# Redesigning a minibinder for an Oligoflexus helix-turn-helix transcriptional regulator

Target, the Oligoflexus regulator (possibly one domain of it): MKPDVKVPIAAFSKKYNLSPREQDVLRLMIDRVVNAEDISQKLGISQNTVRIHVKNINNKVGARSKTEILSAFIDFLESYYERILSGGAQEPHQVPT

Starting binder, 85 residues: QEQEEEAEEFLEMFSGNPEERMEEYRAYMRQLSQMRQSVLEHYRRRAESATDPEEAARIESIIQILENIFATLEAFLEAARRALA

Predicted complex (target, then binder):
């Protein structure tokens, strides 16, 4: 129906083999929750653990900072949305209403 | 204060004296600005040529998502500019 960011976050996470917690951190950054204190509070983990997750995302994506993680995600989104617009939603299985 | 942490993280990507780091920052800002303009213009042109209202609505949603992410990037980079100044 209408594009959102949740499906491409999952697809990006699969492409780069992000763990579920790393995916949670990415989602928060996309929702503009970007500092370690706020992320740590929302996930119920320490700020140090948040920084470790960000470091791991950096390593997996080939990025050096949160800014570069988000730039890589924008690049991924361009390809993702282009497929949606060019072919429509061609999913392997659709849930019946 | 949290913006200072993000600025420090970003600036650690660069080495050199403050003038060299400011030049790298400016180059990165130019690339980001070009990326933003190119990406958003592409989808705005697609929206202009769309005849199906559902397609136009999908493209508008894509533009909104991209603008929000660019706004987050710009906030990080503004904090870095202040740290360099």

The binder meets the site with three helices. Helix 1 faces the target's polar stretch from Arg64 to Glu68, and helix 2 reaches target Glu78, Glu82 and Leu85. Helix 3 lies along a hydrophobic surface that includes target Leu70, Ile74, Leu77 and Tyr81.

All structures here are computed, and outcomes reflect predicted interface quality rather than measured affinity. Each mutant is made from the best design so far and compared with it. Mutations always refer to the binder.

## M13L

Problem: Binder Met13, in helix 1, rests against target Arg64 and Glu68. How does leucine fare there?

Solution: The mutant scores below the starting design. Leu13 keeps both neighbours, but binder Glu9 loses its salt bridge to target Lys66. A branched side chain may seat the helix less well than flexible methionine.

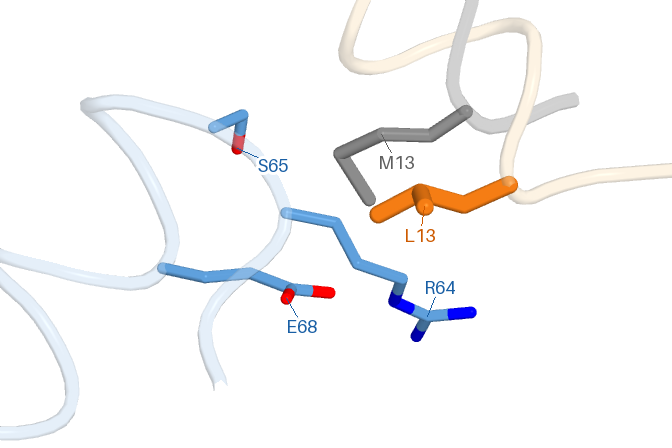
M13L beside target Arg64, Ser65 and Glu68, with the old side chain gray, the new one orange and target residues blue. Only one of the repeated predictions is pictured each time, with dashes for its possible hydrogen bonds; the description keeps to bonds found in a majority of the models.

## E6R and I62T

Problem: Binder Glu6 forms a salt bridge with target Lys66, while binder Ile62 touches target Pro3, Tyr81 and Leu85. What happens with arginine at 6 and threonine at 62?

Solution: The pair is predicted to weaken binding greatly. Neither new residue can be placed reliably. Charge repulsion and lost hydrophobic surface are both plausible causes, but cannot be separated.

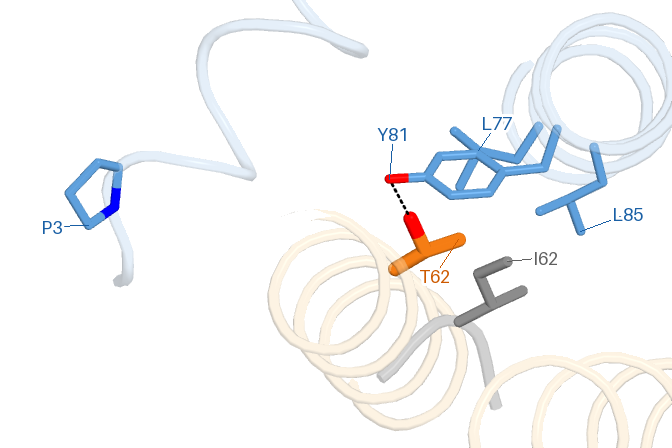
I62T with target Pro3, Leu77, Tyr81 and Leu85.

## A71S

Problem: Binder Ala71, in helix 3, only grazes target Arg32. What does adding a hydroxyl do?

Solution: Serine is predicted to be tolerated, with no clear gain, and is not kept. Ser71 hydrogen-bonds to target Arg32 through backbone and side chain, perhaps merely replacing bonds to water.

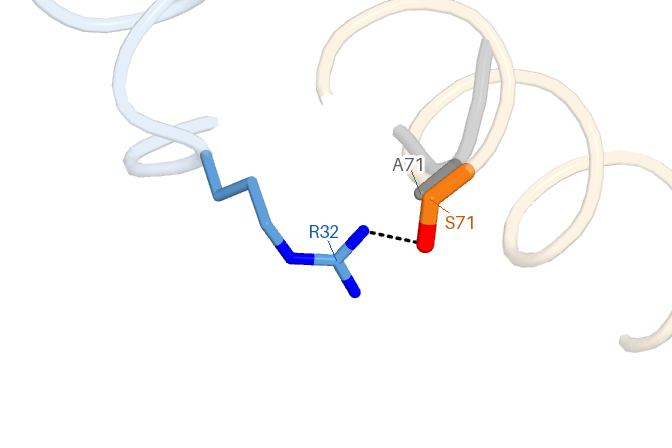
A71S with target Arg32.

## L66F

Problem: Binder Leu66, in helix 3, contacts target Leu77. How does a larger, aromatic side chain compare?

Solution: L66F is predicted to strengthen binding and is carried forward. Phe66 reaches target Ile74, Glu78 and Tyr81 as well as Leu77. The ring probably covers a largely hydrophobic patch that leucine only partly fills.

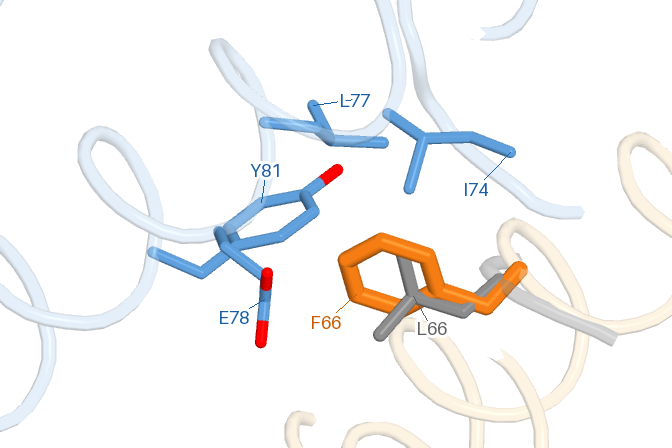
L66F with target Ile74, Leu77, Glu78 and Tyr81.

## I62G

Problem: Binder Ile62, a turn from Phe66, now lies against target Tyr81 and Leu85. What follows from removing its side chain?

Solution: The mutation is predicted to be damaging. Gly62 hardly reaches target Tyr81 and leaves Leu85 behind. Lost packing is a likely cause, and glycine may also loosen the helix.

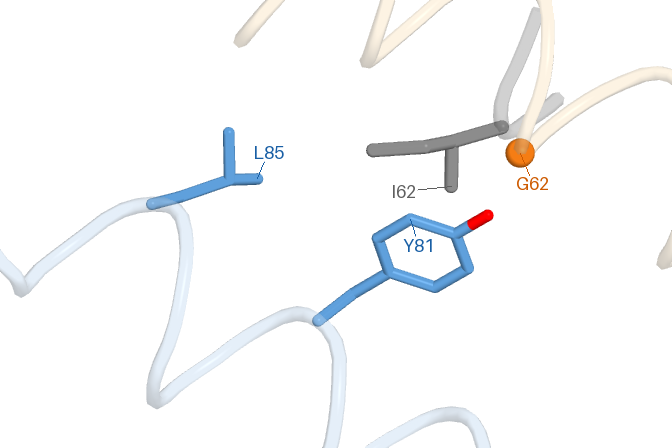
I62G with target Tyr81 and Leu85.

## E2D and F76D

Problem: Binder Glu2, in the opening loop, touches target Asn35. Binder Phe76, in helix 3, covers target Val34, Lys66 and Thr67. What if both become aspartate?

Solution: This mutant scores below the best design so far. Asp2 still meets target Asn35, but Asp76 only brushes Lys66 and Thr67. Losing the ring's broad surface seems the likelier cost, although neither mutation is tested alone.

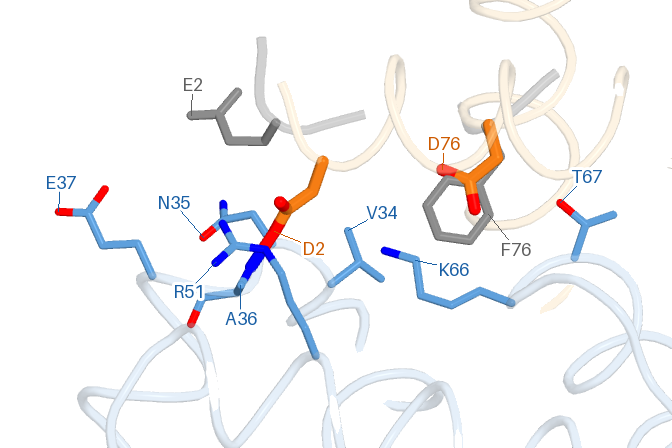
F76D and E2D with target residues including Val34, Asn35, Lys66 and Thr67.

## H42K and T72D

Problem: Binder His42, in helix 2, hydrogen-bonds to target Glu82, and binder Thr72, in helix 3, touches target Leu70. How do lysine at 42 and aspartate at 72 perform?

Solution: Together they are predicted to weaken binding, and the pair is dropped. Lys42 forms salt bridges with target Glu78 and Glu82, while Asp72 leaves target Leu70 for Val34 and a salt bridge with Arg32. The new ion pairs may not repay the cost of putting a charge beside hydrophobic surface.

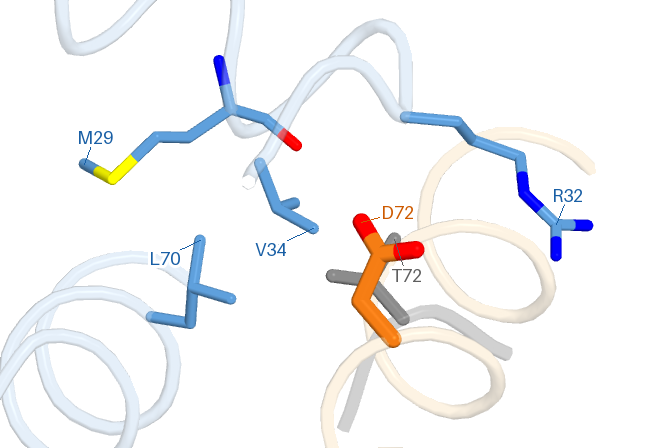
T72D with target Met29, Arg32, Val34 and Leu70.

## F66R

Problem: Binder Phe66 sits among target Ile74, Leu77, Glu78 and Tyr81. What does arginine make of these surroundings?

Solution: Predicted binding weakens, so phenylalanine stays. Arg66 makes only glancing contact with target Ile74, Leu77 and Glu78. Despite the nearby acid, this patch appears to prefer nonpolar bulk to positive charge.

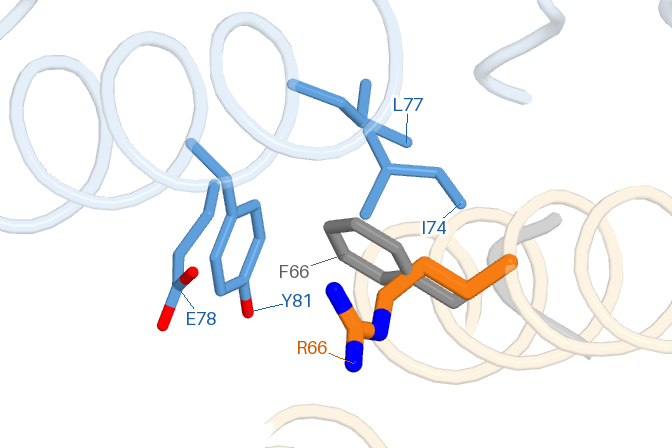
F66R with target Ile74, Leu77, Glu78 and Tyr81.

## A57L

Problem: Binder Ala57, early in helix 3, lies just within reach of target Met1. Does a longer side chain change anything?

Solution: The mutant scores about level with the best design so far and is not adopted. Leu57 finds no lasting partner, probably because it sits at the rim, near a potentially mobile end of the target.

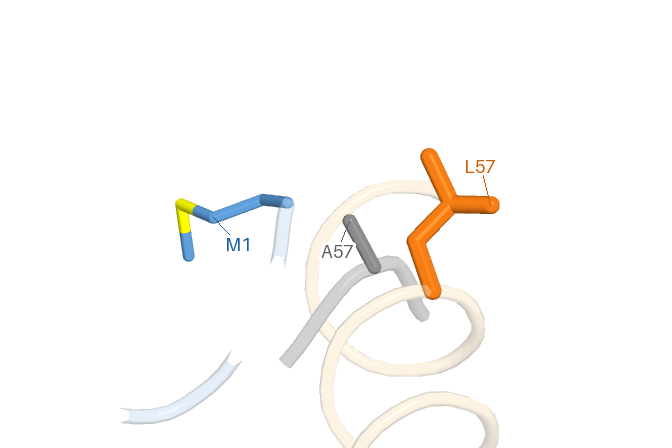
A57L with target Met1.

## I62L

Problem: Binder Ile62 contacts target Tyr81 and Leu85. How does its isomer leucine compare?

Solution: Leucine scores below isoleucine. Leu62 keeps target Tyr81 but trades Leu85 for Leu77, and binder Phe66 loses its own contact with Tyr81. Moving the branch point seems to disturb the neighbouring ring, suggesting that shape matters alongside hydrophobicity.

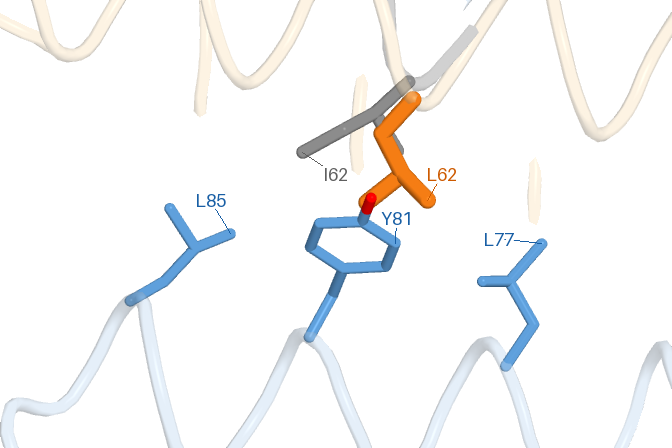
I62L with target Leu77, Tyr81 and Leu85.

## F70H

Problem: Binder Phe70, in helix 3, leans on target Ile74. What is the effect of a histidine ring?

Solution: F70H is predicted to be severely damaging. His70 still touches target Ile74, so the contacts do not explain the drop. One possibility is that the polar ring sheds water without gaining hydrogen bonds in return.

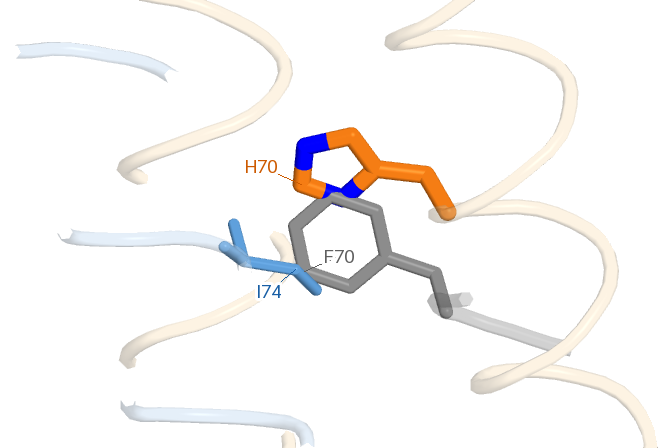
F70H with target Ile74.

## H42K

Problem: Binder His42 shares a hydrogen bond with target Glu82. What does lysine do here on its own?

Solution: H42K is predicted to be advantageous and joins L66F. Lys42 forms salt bridges with target Glu78 and Glu82, so a long, positive side chain appears to suit this acidic patch. The result also points to T72D as the liability in the earlier pair.

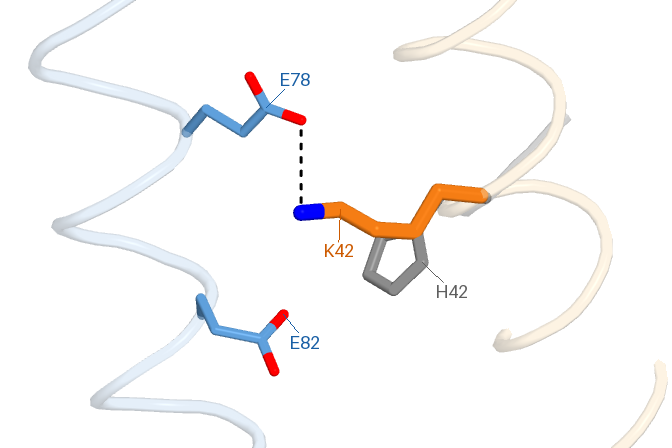
H42K with target Glu78 and Glu82.

## E9D

Problem: Binder Glu9, in helix 1, touches target Ser65 and hydrogen-bonds to the backbone of target Lys66. What if the acid is shortened?

Solution: Predicted binding is essentially unchanged, and Glu9 stays. Asp9 adds a hydrogen bond to the backbone of target Thr67, while the salt bridge to target Lys66 passes from binder Glu6 to Glu5. Gains and losses may cancel.

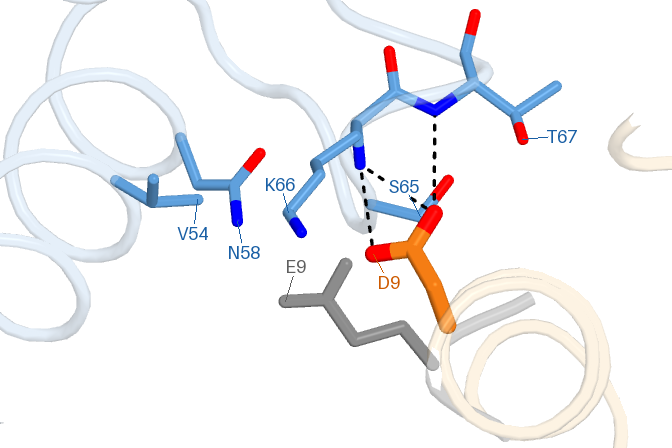
E9D with target Val54, Asn58, Ser65, Lys66 and Thr67.

## Y43F

Problem: Binder Tyr43, in helix 2, hydrogen-bonds to the backbone of target Glu78 and contacts target Tyr81 and Leu85. What happens without its hydroxyl?

Solution: The mutant scores above the best design so far and replaces it. Phe43 gives up the hydrogen bond but nestles against target Glu78, Tyr81, Glu82 and Leu85. With no hydroxyl to accommodate, the ring may settle more closely on the target helix.

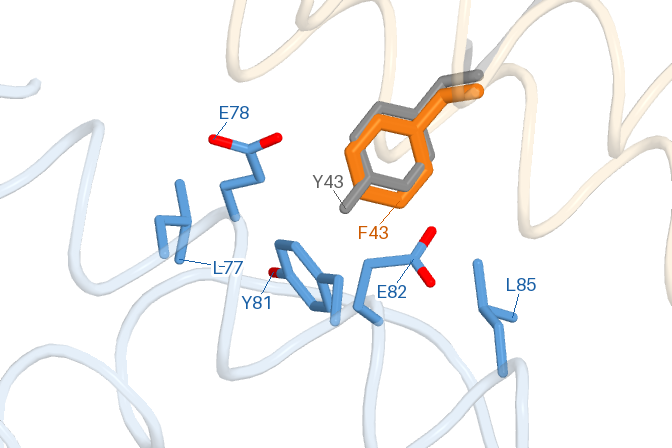
Y43F with target Leu77, Glu78, Tyr81, Glu82 and Leu85.

## E6K and M35I

Problem: Binder Glu6 touches target Val34 and Asn35 and pairs with Lys66. Binder Met35, in helix 2, meets target Ile74. How do lysine at 6 and isoleucine at 35 fare?

Solution: The pair scores far below the best design so far. Neither new residue holds a consistent contact with the target. Both mutants with a positive residue at 6 fare badly, which suggests repulsion by target Lys66, but each carries another mutation that could be responsible.

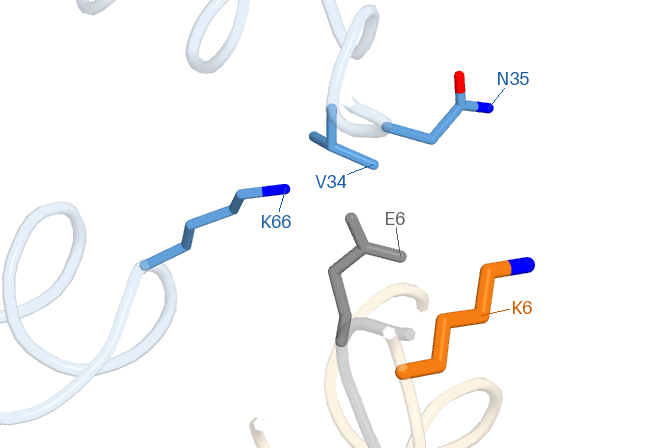
E6K with target Val34, Asn35 and Lys66.

## M13S and K42N

Problem: Binder Met13 spans target Arg64, Ser65 and Glu68, while binder Lys42 pairs with target Glu78 and touches Glu82. What do serine at 13 and asparagine at 42 do?

Solution: The combination is predicted to be damaging. Ser13 retains only target Arg64, adding a backbone hydrogen bond, and Asn42 hydrogen-bonds to target Glu82 with no salt bridge. Reduced packing, lost charge or both could account for it.

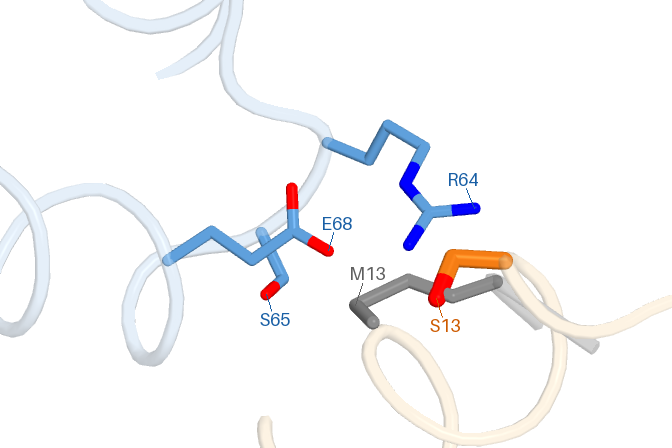
M13S with target Arg64, Ser65 and Glu68.

## F10L and A71G

Problem: Binder Phe10, in helix 1, contacts target Thr67, and binder Ala71 skims target Arg32. What comes of trimming them to leucine and glycine?

Solution: The pair is predicted to strengthen binding, and both mutations are kept. Leu10 still meets target Thr67, and the Gly71 backbone hydrogen-bonds to target Arg32. Ser71 makes such a bond without benefit, so the contacts offer no full explanation, and neither mutation can take sole credit.

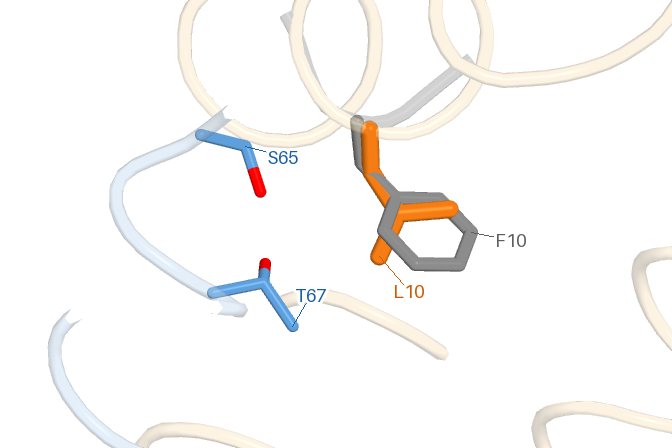
F10L with target Ser65 and Thr67.

## E9D alongside Leu10

Problem: Binder Glu9 still engages target Ser65 and the Lys66 backbone. How does aspartate perform with Y43F, F10L and A71G in place?

Solution: This time E9D is predicted to weaken binding. Asp9 keeps the backbone bond to target Lys66 but adds none to Thr67. Binder Glu6 again loses its salt bridge, now without Glu5 taking over, and binder Glu2 nears the like-charged target Asp38. The earlier compensation seems to be missing.

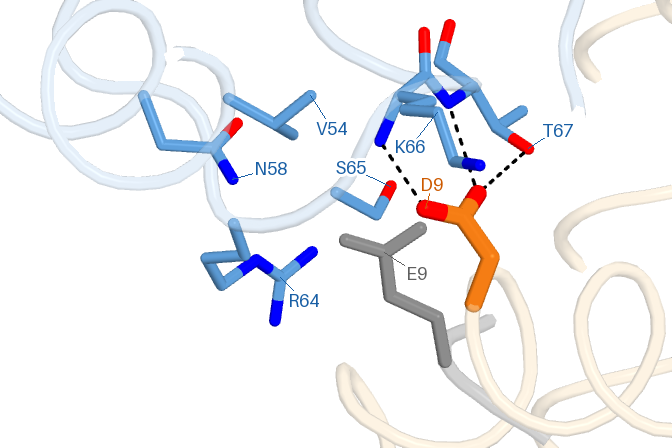
E9D with target residues including Arg64, Ser65, Lys66 and Thr67.

## Q64E

Problem: Binder Gln64, in helix 3, has no persistent target contact. Does a negative charge there matter?

Solution: The mutation is predicted to be neutral and is not retained. Binder Glu64 also finds no regular partner, probably leaving its charge in water.

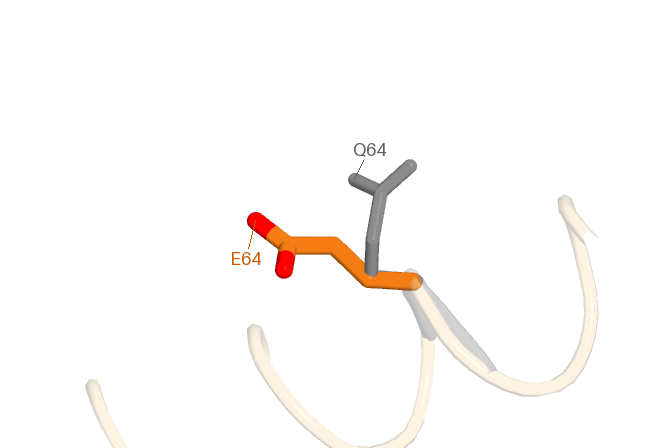
Q64E, with no target residue close enough to be drawn.

## The design with F10L, H42K, Y43F, L66F and A71G

The best design overall carries these five mutations. It scores far above the start, and its interface is predicted with confidence.

Final binder: QEQEEEAEELLEMFSGNPEERMEEYRAYMRQLSQMRQSVLEKFRRRAESATDPEEAARIESIIQIFENIFGTLEAFLEAARRALA

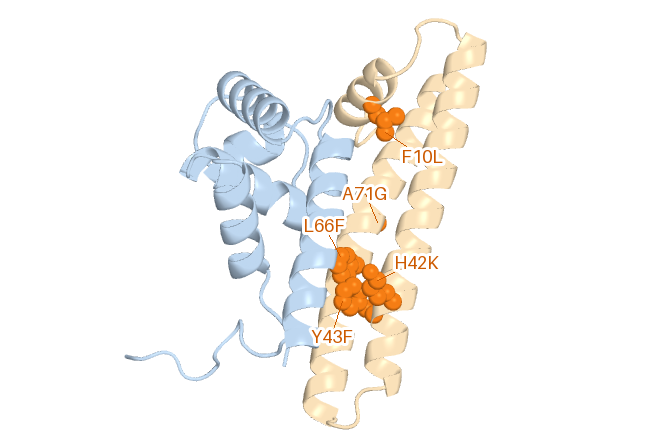
The final complex, with the target pale blue, the binder pale orange and side chains that differ from the start as orange spheres.

## What this target wants from a binder

The predictions favor a closely fitted hydrophobic face on binder helix 3. Phe66 spans the target's Ile74 to Tyr81 patch, flanked by binder Ile62 and Phe70. Binder Ile65, Ile69 and Leu73, which are never varied, extend this face together with Phe76.

On binder helix 2, they favor positive Lys42 opposite target Glu78 and Glu82, and nonpolar Phe43 against target Tyr81 and Leu85. On binder helix 1, the favored design keeps glutamates at 6 and 9 near target Lys66, and flexible methionine at 13. Smaller residues at binder positions 10 and 71 are supported only as a pair.

The predictions argue against charge at binder position 66, aspartate at 72, a polar ring at 70, and shrinking or reshaping Ile62. Positive charge at 6 and aspartate at 76 also look unfavorable, though that evidence comes from paired mutations. The changes tried at rim positions 57 and 64 make little difference, and an extra hydrogen bond or salt bridge does not by itself ensure stronger predicted binding.